Designing a minibinder against a DDE Tnp4 domain

The binder covers a surface made of strands, loops and a helix near the end of the target chain, where hydrophobic side chains lie among polar residues and exposed backbone. The target is a DDE Tnp4 domain-containing protein from Arthropoda, and the binder is a helical miniprotein of 90 residues. All structures and effects on binding described here are computed rather than measured.

Target sequence: MQKIKQIRNEFFINTSFPGVVGCIDCTHIAIVPPNNQNAEIPEYIYVNRKGYHSLNVQLICDSKLYILSVNAKFPGSTADSHIWNSTTDIKNILEELYRREYKGIYLLGDSGYALRPWLLTPYSETTTNEEEKYNKMQMSTRSIIERCNGVLKARFS

Starting binder: GEEEIEKLFEKFEKASPAELEEMMENLKQNPKILKKYLKMMKEYLSKVKPDEKFSSGQQIALIILAAAAFNSGSPELKELANEALQEAIR

A model of the two together, with the target as the first chain:
Amino acid sequence: MQKIKQIRNEFFINTSFPGVVGCIDCTHIAIVPPNNQNAEIPEYIYVNRKGYHSLNVQLICDSKLYILSVNAKFPGSTADSHIWNSTTDIKNILEELYRREYKGIYLLGDSGYALRPWLLTPYSETTTNEEEKYNKMQMSTRSIIERCNGVLKARFS
Amino acid sequence: GEEEIEKLFEKFEKASPAELEEMMENLKQNPKILKKYLKMMKEYLSKVKPDEKFSSGQQIALIILAAAAFNSGSPELKELANEALQEAIR
Repeated sequence: MQKIKQIRNEFFINTSFPGVVGCIDCTHIAIVPPNNQNAEIPEYIYVNRKGYHSLNVQLICDSKLYILSVNAKFPGSTADSHIWNSTTDIKNILEELYRREYKGIYLLGDSGYALRPWLLTPYSETTTNEEEKYNKMQMSTRSIIERCNGVLKARFS
Repeated sequence: GEEEIEKLFEKFEKASPAELEEMMENLKQNPKILKKYLKMMKEYLSKVKPDEKFSSGQQIALIILAAAAFNSGSPELKELANEALQEAIR
């Protein structure tokens, strides 16, 4: 609990977004296609939407780009939300804190995730100035993990 | 040193998905080996120039070592993985 409160306070100091304890996103890491002769696991599950073989890697970071979680066990065809739904360590902690009524503690994710009390996502369409302000703050705060993913990808292109 | 890490990069680059999963699981169960590789990775990445590109083997190795560390539950291994990731992100 003390570590989570420290992360939340640092997020607020750095971004002015209250309650954030992490940003979550996934990035694809290219891999060698599997050999069909060993086909217990079909090759096509590793093909992502852009048509190359990859692992879909989930990252969670704090406001200082410190990595809180890495999950690299999923093939490239796997949806980001499925990887999150299968996550046990940090997800279980956040769900337990919510169940114990520690409110105002959540991750920020993109629109590919389901909205939860412990995982906030942007509005797909905004109808009020407050919703637009929320989306702008949400995107600005999430730029932290987009920067991490962007640097990793740029060093391979 | 450097020759050992470069052979590891080559192994990761050529590995099938099944081999990568096996390598990650073996590393999770062998914390001394994982610690050694994370230290080697951090040292190697500390020498990479800011505009120098990573090979696919380096990227795969970094991600698989980090994933093994975070799935190990060891605070020491998680910290080493972050140190290596921070070298890559700089």

Each trial makes replacements in the parent, the best binder so far, and is compared with it.

Problem. What happens when the starting binder has Ala66 changed to Val, Phe70 to Pro and Glu87 to Asp?

Solution. It is predicted to bind much more weakly, so the parent stays. Phe70, in binder helix 4, lies across target Ile67, Leu68, Ser69 and Val70. Proline keeps none of these contacts and probably distorts the helix. Binder Val66 reaches target Ile67, while Asp87 loses a faint contact with target Arg155.

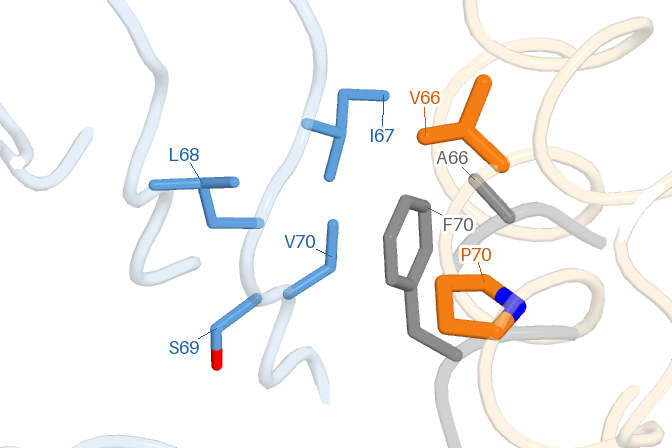
Phe70 to Pro and Ala66 to Val beside target Ile67 through Val70, with old side chains gray, new ones orange and target residues blue. In every panel, a dashed line is a polar contact in that particular model; some don't hold up in repeat predictions, and the text doesn't count them.

Problem. How does the binder fare with Lys14 to Trp, Val48 to Gln and Pro50 to Gln?

Solution. The set is predicted to be neutral and is not kept. In helix 1, tryptophan rests on target Val32, which lysine only grazes. The two loop positions merely brush target Arg155 before and after, which may explain their tolerance.

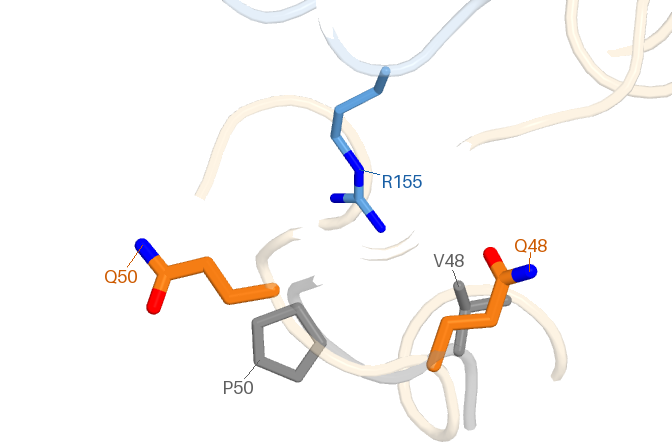
Pro50 to Gln and Val48 to Gln near target Arg155.

Problem. What follows from Pro17 to Ile with Lys53 to Gln?

Solution. The pair is predicted to impair binding severely and is dropped. In helix 2, isoleucine keeps proline's contacts with target Ile31 and Tyr46 but trades Pro34 for Leu55. Binder Gln53 gains a hydrogen bond to the backbone of target Ser157, yet binder Lys49 and Glu52 lose their backbone bonds to target Arg155, suggesting a shifted fit.

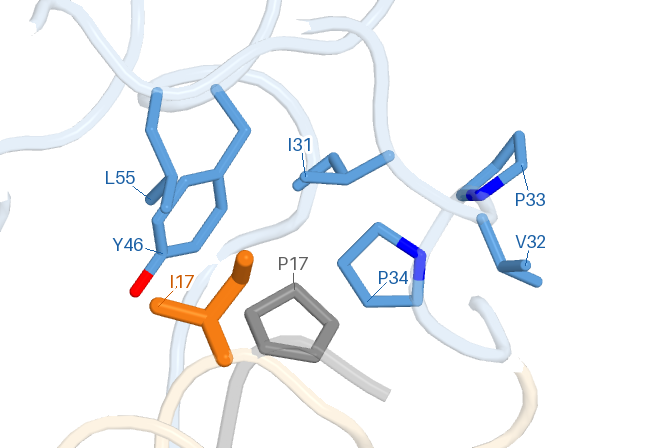
Pro17 to Ile among target Ile31, Pro34, Tyr46 and Leu55.

Problem. What is the effect of Glu52 to Met and Ala66 to Arg?

Solution. These are predicted to be strongly deleterious, and the parent stands. In the parent, the backbone of loop residue Glu52 bonds to target Arg155, and Ala66 sits just against target Val70. The variant cannot be placed reliably on the target, so crowding by arginine is only a conjecture.

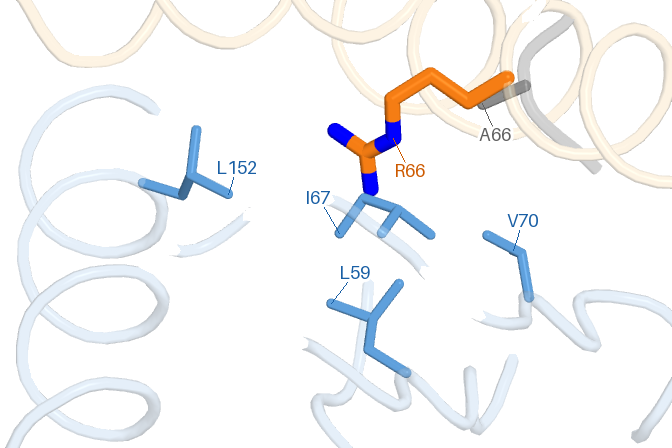
Ala66 to Arg near target Leu59, Ile67, Val70 and Leu152.

Problem. How do Val48 to Ala and Asn82 to Asp affect binding?

Solution. Much weaker binding is predicted, and neither is kept. Binder Val48 has little contact, but Asn82, in helix 5, touches target Tyr66 and Ile67 and bonds to the latter's backbone. Aspartate lacks the amide's hydrogen bond donor and adds a charge. That could explain the loss, although the variant's bound position is too uncertain to tell.

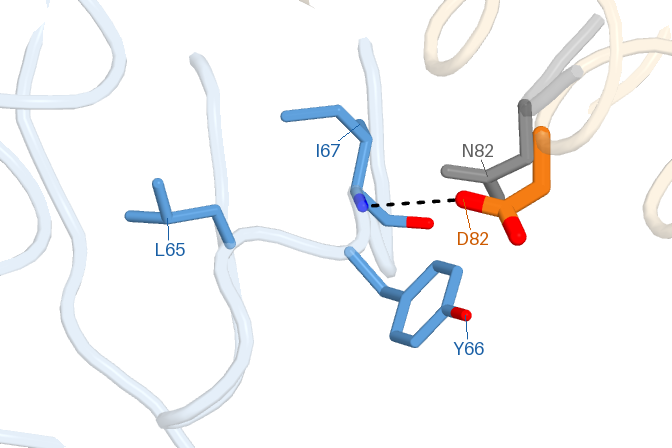
Asn82 to Asp beside target Leu65, Tyr66 and Ile67.

Problem. What comes of Ala67 to Ser together with Ile89 to Met?

Solution. The variant is predicted to bind more tightly and becomes the parent. Where alanine hardly reaches the target, serine meets target Asn71 and Ala72 and bonds to the latter's backbone. In helix 5, isoleucine contacts only target Cys148, whereas flexible methionine also reaches target Ile67, Val151 and Leu152. Either the new bond or the fuller hydrophobic packing could be responsible.

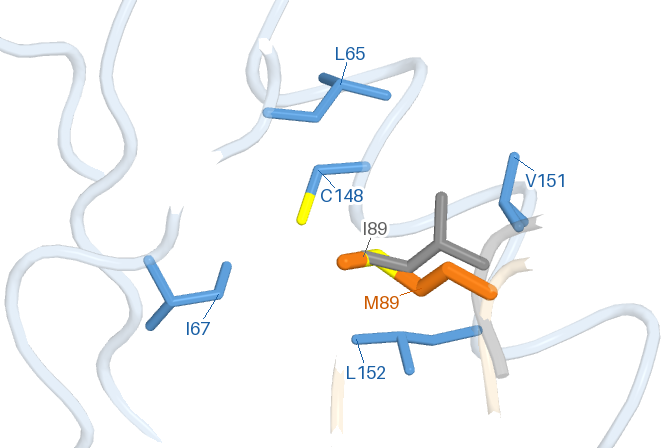
Ile89 to Met among target Ile67, Cys148, Val151 and Leu152.

Problem. How does this parent respond to Ala18 to Gly and Gln59 to His?

Solution. Predicted binding is about the same, so the parent is retained. Position 18 makes little contact as either residue. In helix 4, histidine lies against target Ile29 and Phe156 just as glutamine does, apparently serving the same purpose.

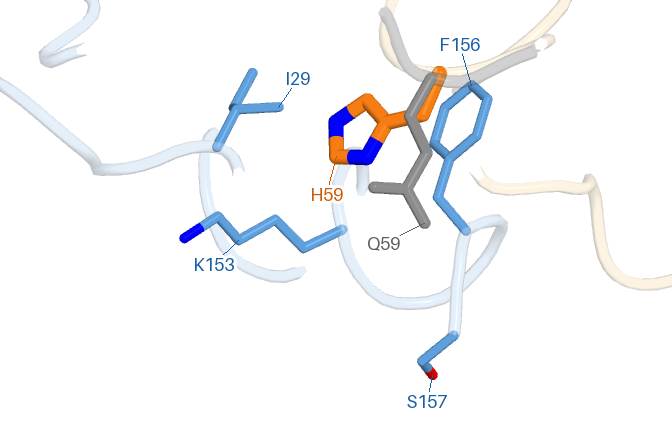
Gln59 to His beside target Ile29 and Phe156.

Problem. What results from Phe54 to Thr, Ile60 to Phe and Ala66 to Ile?

Solution. Together they are predicted to impair binding greatly and are discarded. In the loop, threonine still touches target Phe156 but loses the ring's packing against target Arg155. Binder Phe60 extends from target Ile31 onto Ile29 and Ala30, and binder Ile66 contacts target Ile67 instead of Val70. The bulkier helix 4 may displace its neighbours, since binder Leu20, Glu21 and Lys49 all lose contacts.

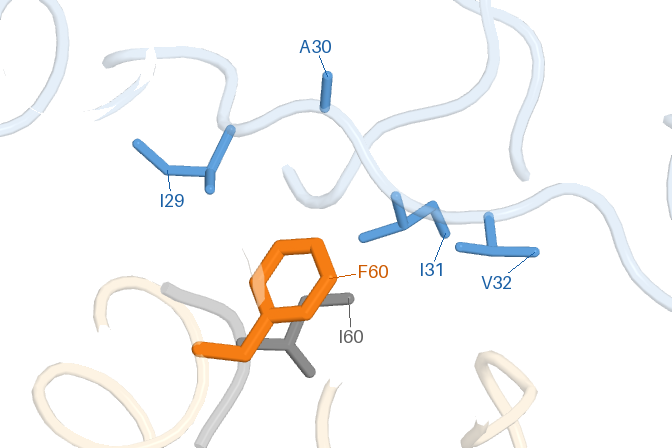
Ile60 to Phe alongside target Ile29, Ala30 and Ile31.

Problem. What do Leu85 to Ala and Gln86 to Lys do?

Solution. They are predicted to be neutral and are not carried forward. In helix 5, alanine gives up most of leucine's contact with target Ile67, and lysine loses glutamine's bond to the backbone of target Leu65. New packing by binder Ile63 and Met89 may compensate.

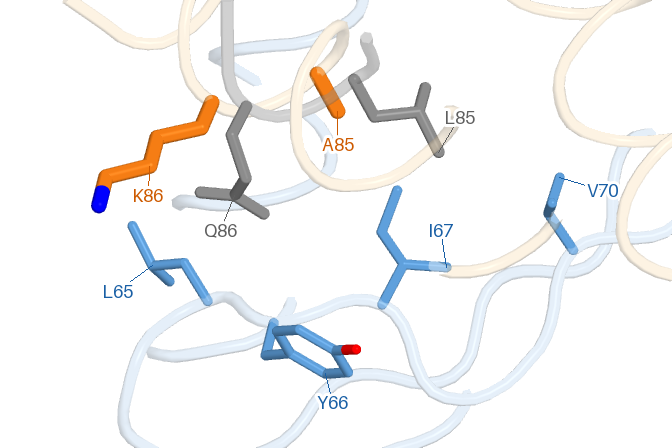
Leu85 to Ala and Gln86 to Lys near target Leu65, Tyr66 and Ile67.

Problem. How do Leu85 to Met and Met89 to Phe compare with the parent?

Solution. The variant is predicted to bind about equally well, and the parent remains. Binder Met85 adds target Leu152 to its contacts, and Phe89 adds target Leu65. This hydrophobic patch seems to accept different nonpolar shapes without rewarding further coverage.

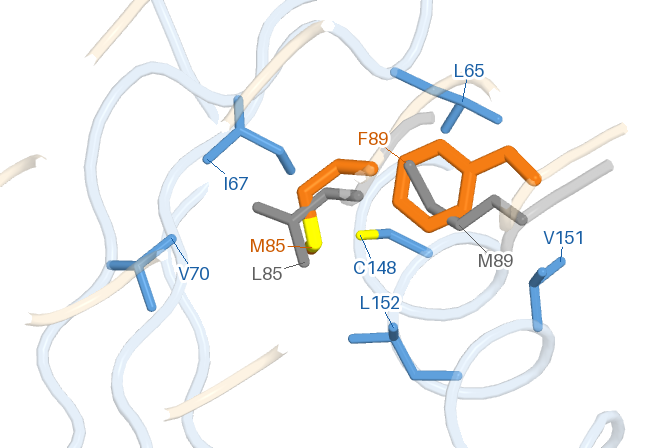
Met89 to Phe and Leu85 to Met among target Leu65, Ile67, Cys148 and Leu152.

Problem. What happens with Glu21 to Phe and Ser67 to Gln?

Solution. Little change in binding is predicted, and neither is adopted. Phenylalanine exchanges glutamate's hydrogen bond to target Tyr46 for packing against target Leu55 and Lys73. Glutamine preserves serine's bond to the target backbone at Ala72 and also bonds at Val70. Contacts lost by binder Ser16, Leu20 and Glu52 may offset these gains.

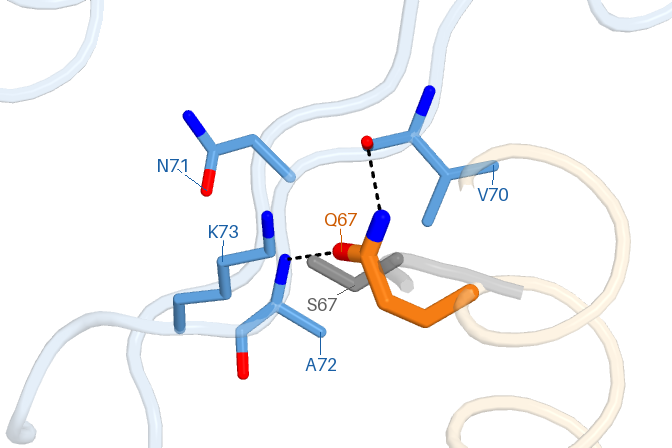
Ser67 to Gln beside target Val70 through Lys73.

Problem. What is the outcome of Ser56 to Trp, Gln59 to Leu and Leu85 to Trp?

Solution. The combination is predicted to be neutral, leaving the parent in place. Unlike serine, binder Trp56 covers target Ile29 and Ala30 and bonds to the latter's backbone. Binder Leu59 adds target Leu152, and Trp85 spreads beyond target Ile67 to Leu59, Cys148 and Leu152. Binder Ser16, Ile60 and Ala66 lose packing, so the added bulk may simply trade some contacts for others.

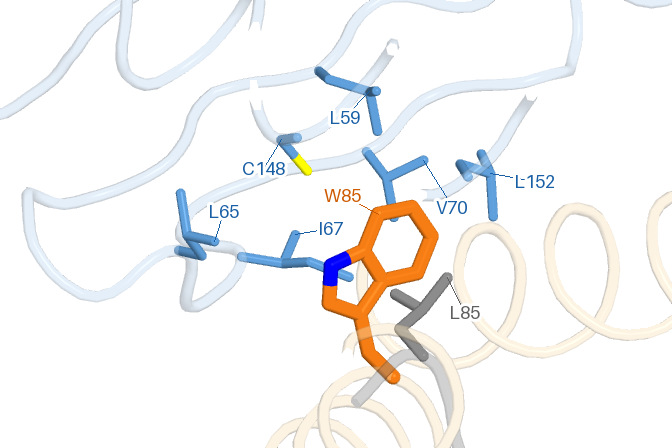
Leu85 to Trp among target Leu59, Ile67, Cys148 and Leu152.

Problem. How does the design fare with Phe54 to Lys and Ile64 to Arg?

Solution. It is predicted to bind more weakly and is set aside. Lysine keeps the backbone pairing with target Arg155 and extends it to Ser157, but no longer packs against that arginine. Binder Arg64 gains contact with target Leu55 and the backbone of target Ala72, while binder Ser16, Leu20 and Glu21 lose contacts. Positive charge may be unwelcome near target Arg155 and Lys73.

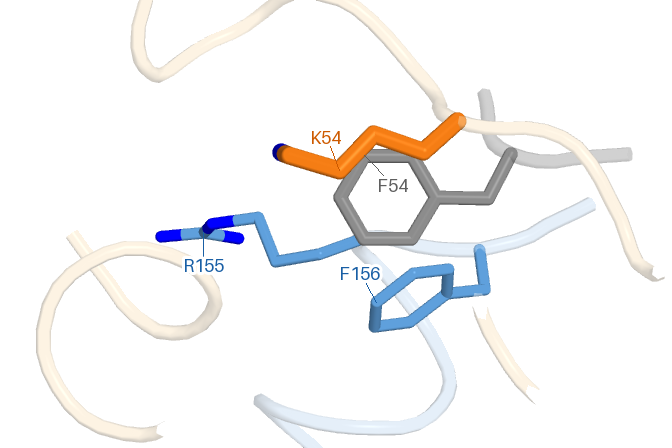
Phe54 to Lys beside target Arg155 and Phe156.

Problem. What follows from Met24 to Gln, Lys28 to Gln and Ser56 to Gln?

Solution. These replacements are predicted to improve binding, and all pass into the parent. Binder Gln24 keeps methionine's contact with target Lys73 and adds a bond to the backbone of target Ala72. Binder Gln28 bonds to target Lys73, where lysine has no lasting contact, and binder Glu25 gains a salt bridge to the same residue. In helix 4, Gln56 reaches the backbone of target Ala30. Long, uncharged amides plausibly suit these exposed polar groups.

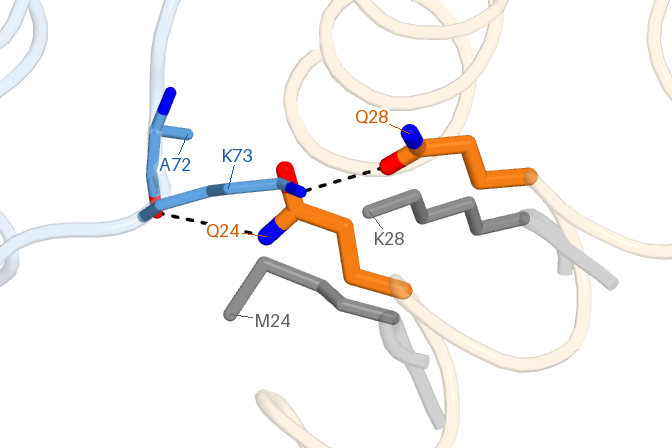
Met24 to Gln and Lys28 to Gln near target Ala72 and Lys73.

Problem. What is the effect of Glu21 to Gln, Phe54 to Leu and Asn71 to Gln?

Solution. The set is predicted to be beneficial and gives a new parent. Binder Gln21 exchanges a by now faint contact with target Tyr46 for a bond to the backbone of target Ala72 and packing against Lys73. Binder Gln71, longer than asparagine, bonds to the backbone of target Val70. Leucine preserves phenylalanine's contacts with target Arg155 and Phe156. The new bonds are a likely cause, though no replacement is tested alone.

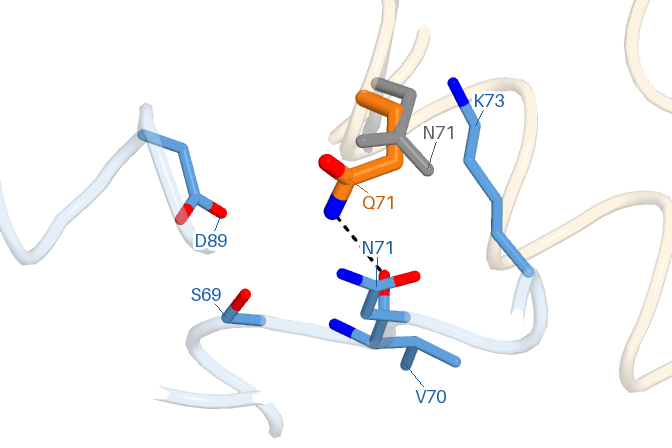
Asn71 to Gln beside target Val70, Asn71 and Lys73.

Problem. How do Phe70 to Lys and Leu85 to Glu affect this parent?

Solution. The variant is predicted to bind far more weakly and is dropped. Lysine bonds to the backbone of target Ile67 but forfeits the ring's broad contact with target Ile67 through Val70. Glutamate still touches target Ile67. Both put charge against a hydrophobic surface, probably at the cost of shedding water.

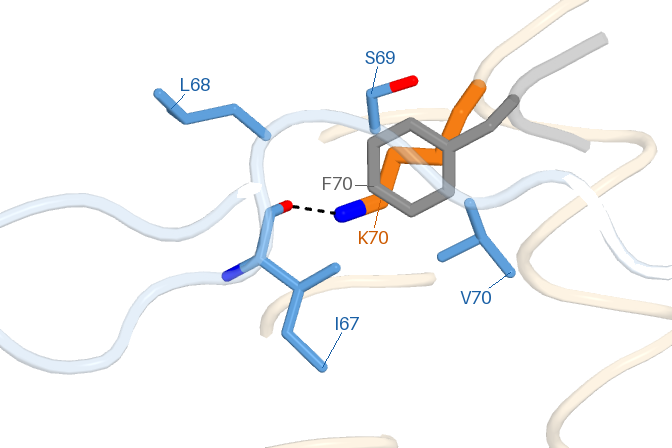
Phe70 to Lys alongside target Ile67, Leu68, Ser69 and Val70.

Problem. What comes of Gln24 to Lys, Gln59 to Glu and Met89 to Leu?

Solution. They are predicted to impair binding, so the parent holds. Binder Lys24 loses the bond to target Ala72 and may be repelled by target Lys73, which also loses its bond with binder Gln28. Binder Glu59 still touches target Phe156 but lacks glutamine's bond to its backbone. Leucine meets the same residues as methionine, so the contacts point more toward the charged replacements.

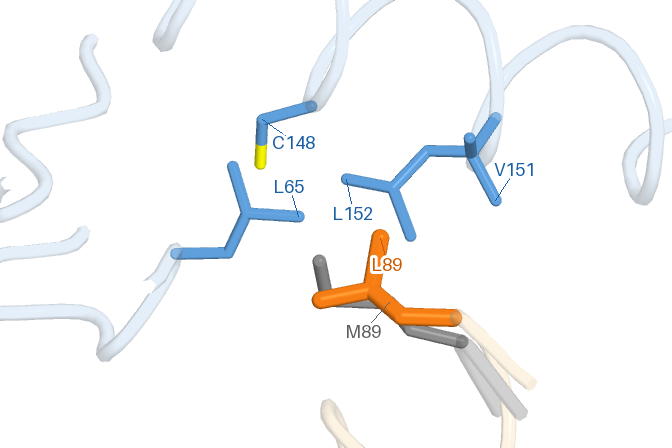
Met89 to Leu among target Cys148, Val151 and Leu152.

Problem. What results from Ala66 to Lys with Leu85 to Glu?

Solution. The pair is predicted to be highly deleterious and is not kept. The two positions still touch target Val70 and Ile67 respectively, but now with charged side chains, a probable mismatch. Contacts elsewhere rearrange, with binder Ile60 leaving target Ile31 and binder Lys53 losing its bond to target Ala154.

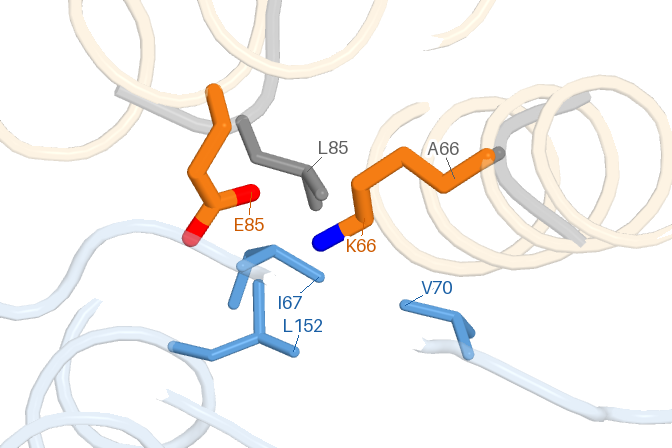
Leu85 to Glu and Ala66 to Lys near target Ile67, Val70 and Leu152.

The best design carries Glu21 to Gln, Met24 to Gln, Lys28 to Gln, Phe54 to Leu, Ser56 to Gln, Ala67 to Ser, Asn71 to Gln and Ile89 to Met. It is predicted to bind much more tightly than the starting binder, with a confidently modelled interface.

Final binder: GEEEIEKLFEKFEKASPAELQEMQENLQQNPKILKKYLKMMKEYLSKVKPDEKLSQGQQIALIILASAAFQSGSPELKELANEALQEAMR

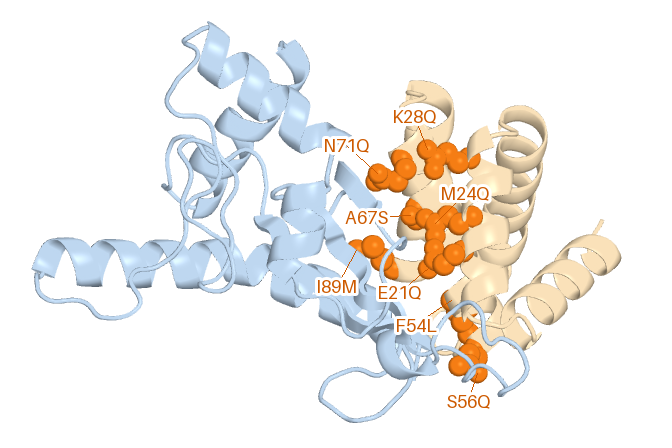
The final complex, with the target pale blue, the binder pale orange and side chains that differ from the start as orange spheres.

The predictions favor a hydrophobic centre bordered by uncharged hydrogen bonding groups, although each preference is inferred from replacements made in combination. In the centre, binder Phe70 covers target Ile67 through Val70 beside a small binder Ala66, and methionine or phenylalanine at binder position 89 covers target Cys148, Val151 and Leu152. Binder Pro17, Ile60 and Ile63 cover the region around target Ile29 and Ile31. Leucine or phenylalanine suits binder position 54, in a loop whose backbone holds target Arg155. Around the border, the predictions favor binder Ser67, Asn82 and glutamines at 21, 24, 56 and 71 for bonding to target backbone, and binder Gln28 for target Lys73.

They disfavor enlarging binder Ala66, replacing Pro17 with isoleucine, and putting proline or lysine at 70 or threonine or lysine at 54. Lysine at 24, arginine at 64 and acids at 59, 82 or 85 also accompany weaker predicted binding. Binder position 85 accepts nonpolar side chains from alanine to tryptophan, but extra bulk there brings no predicted gain.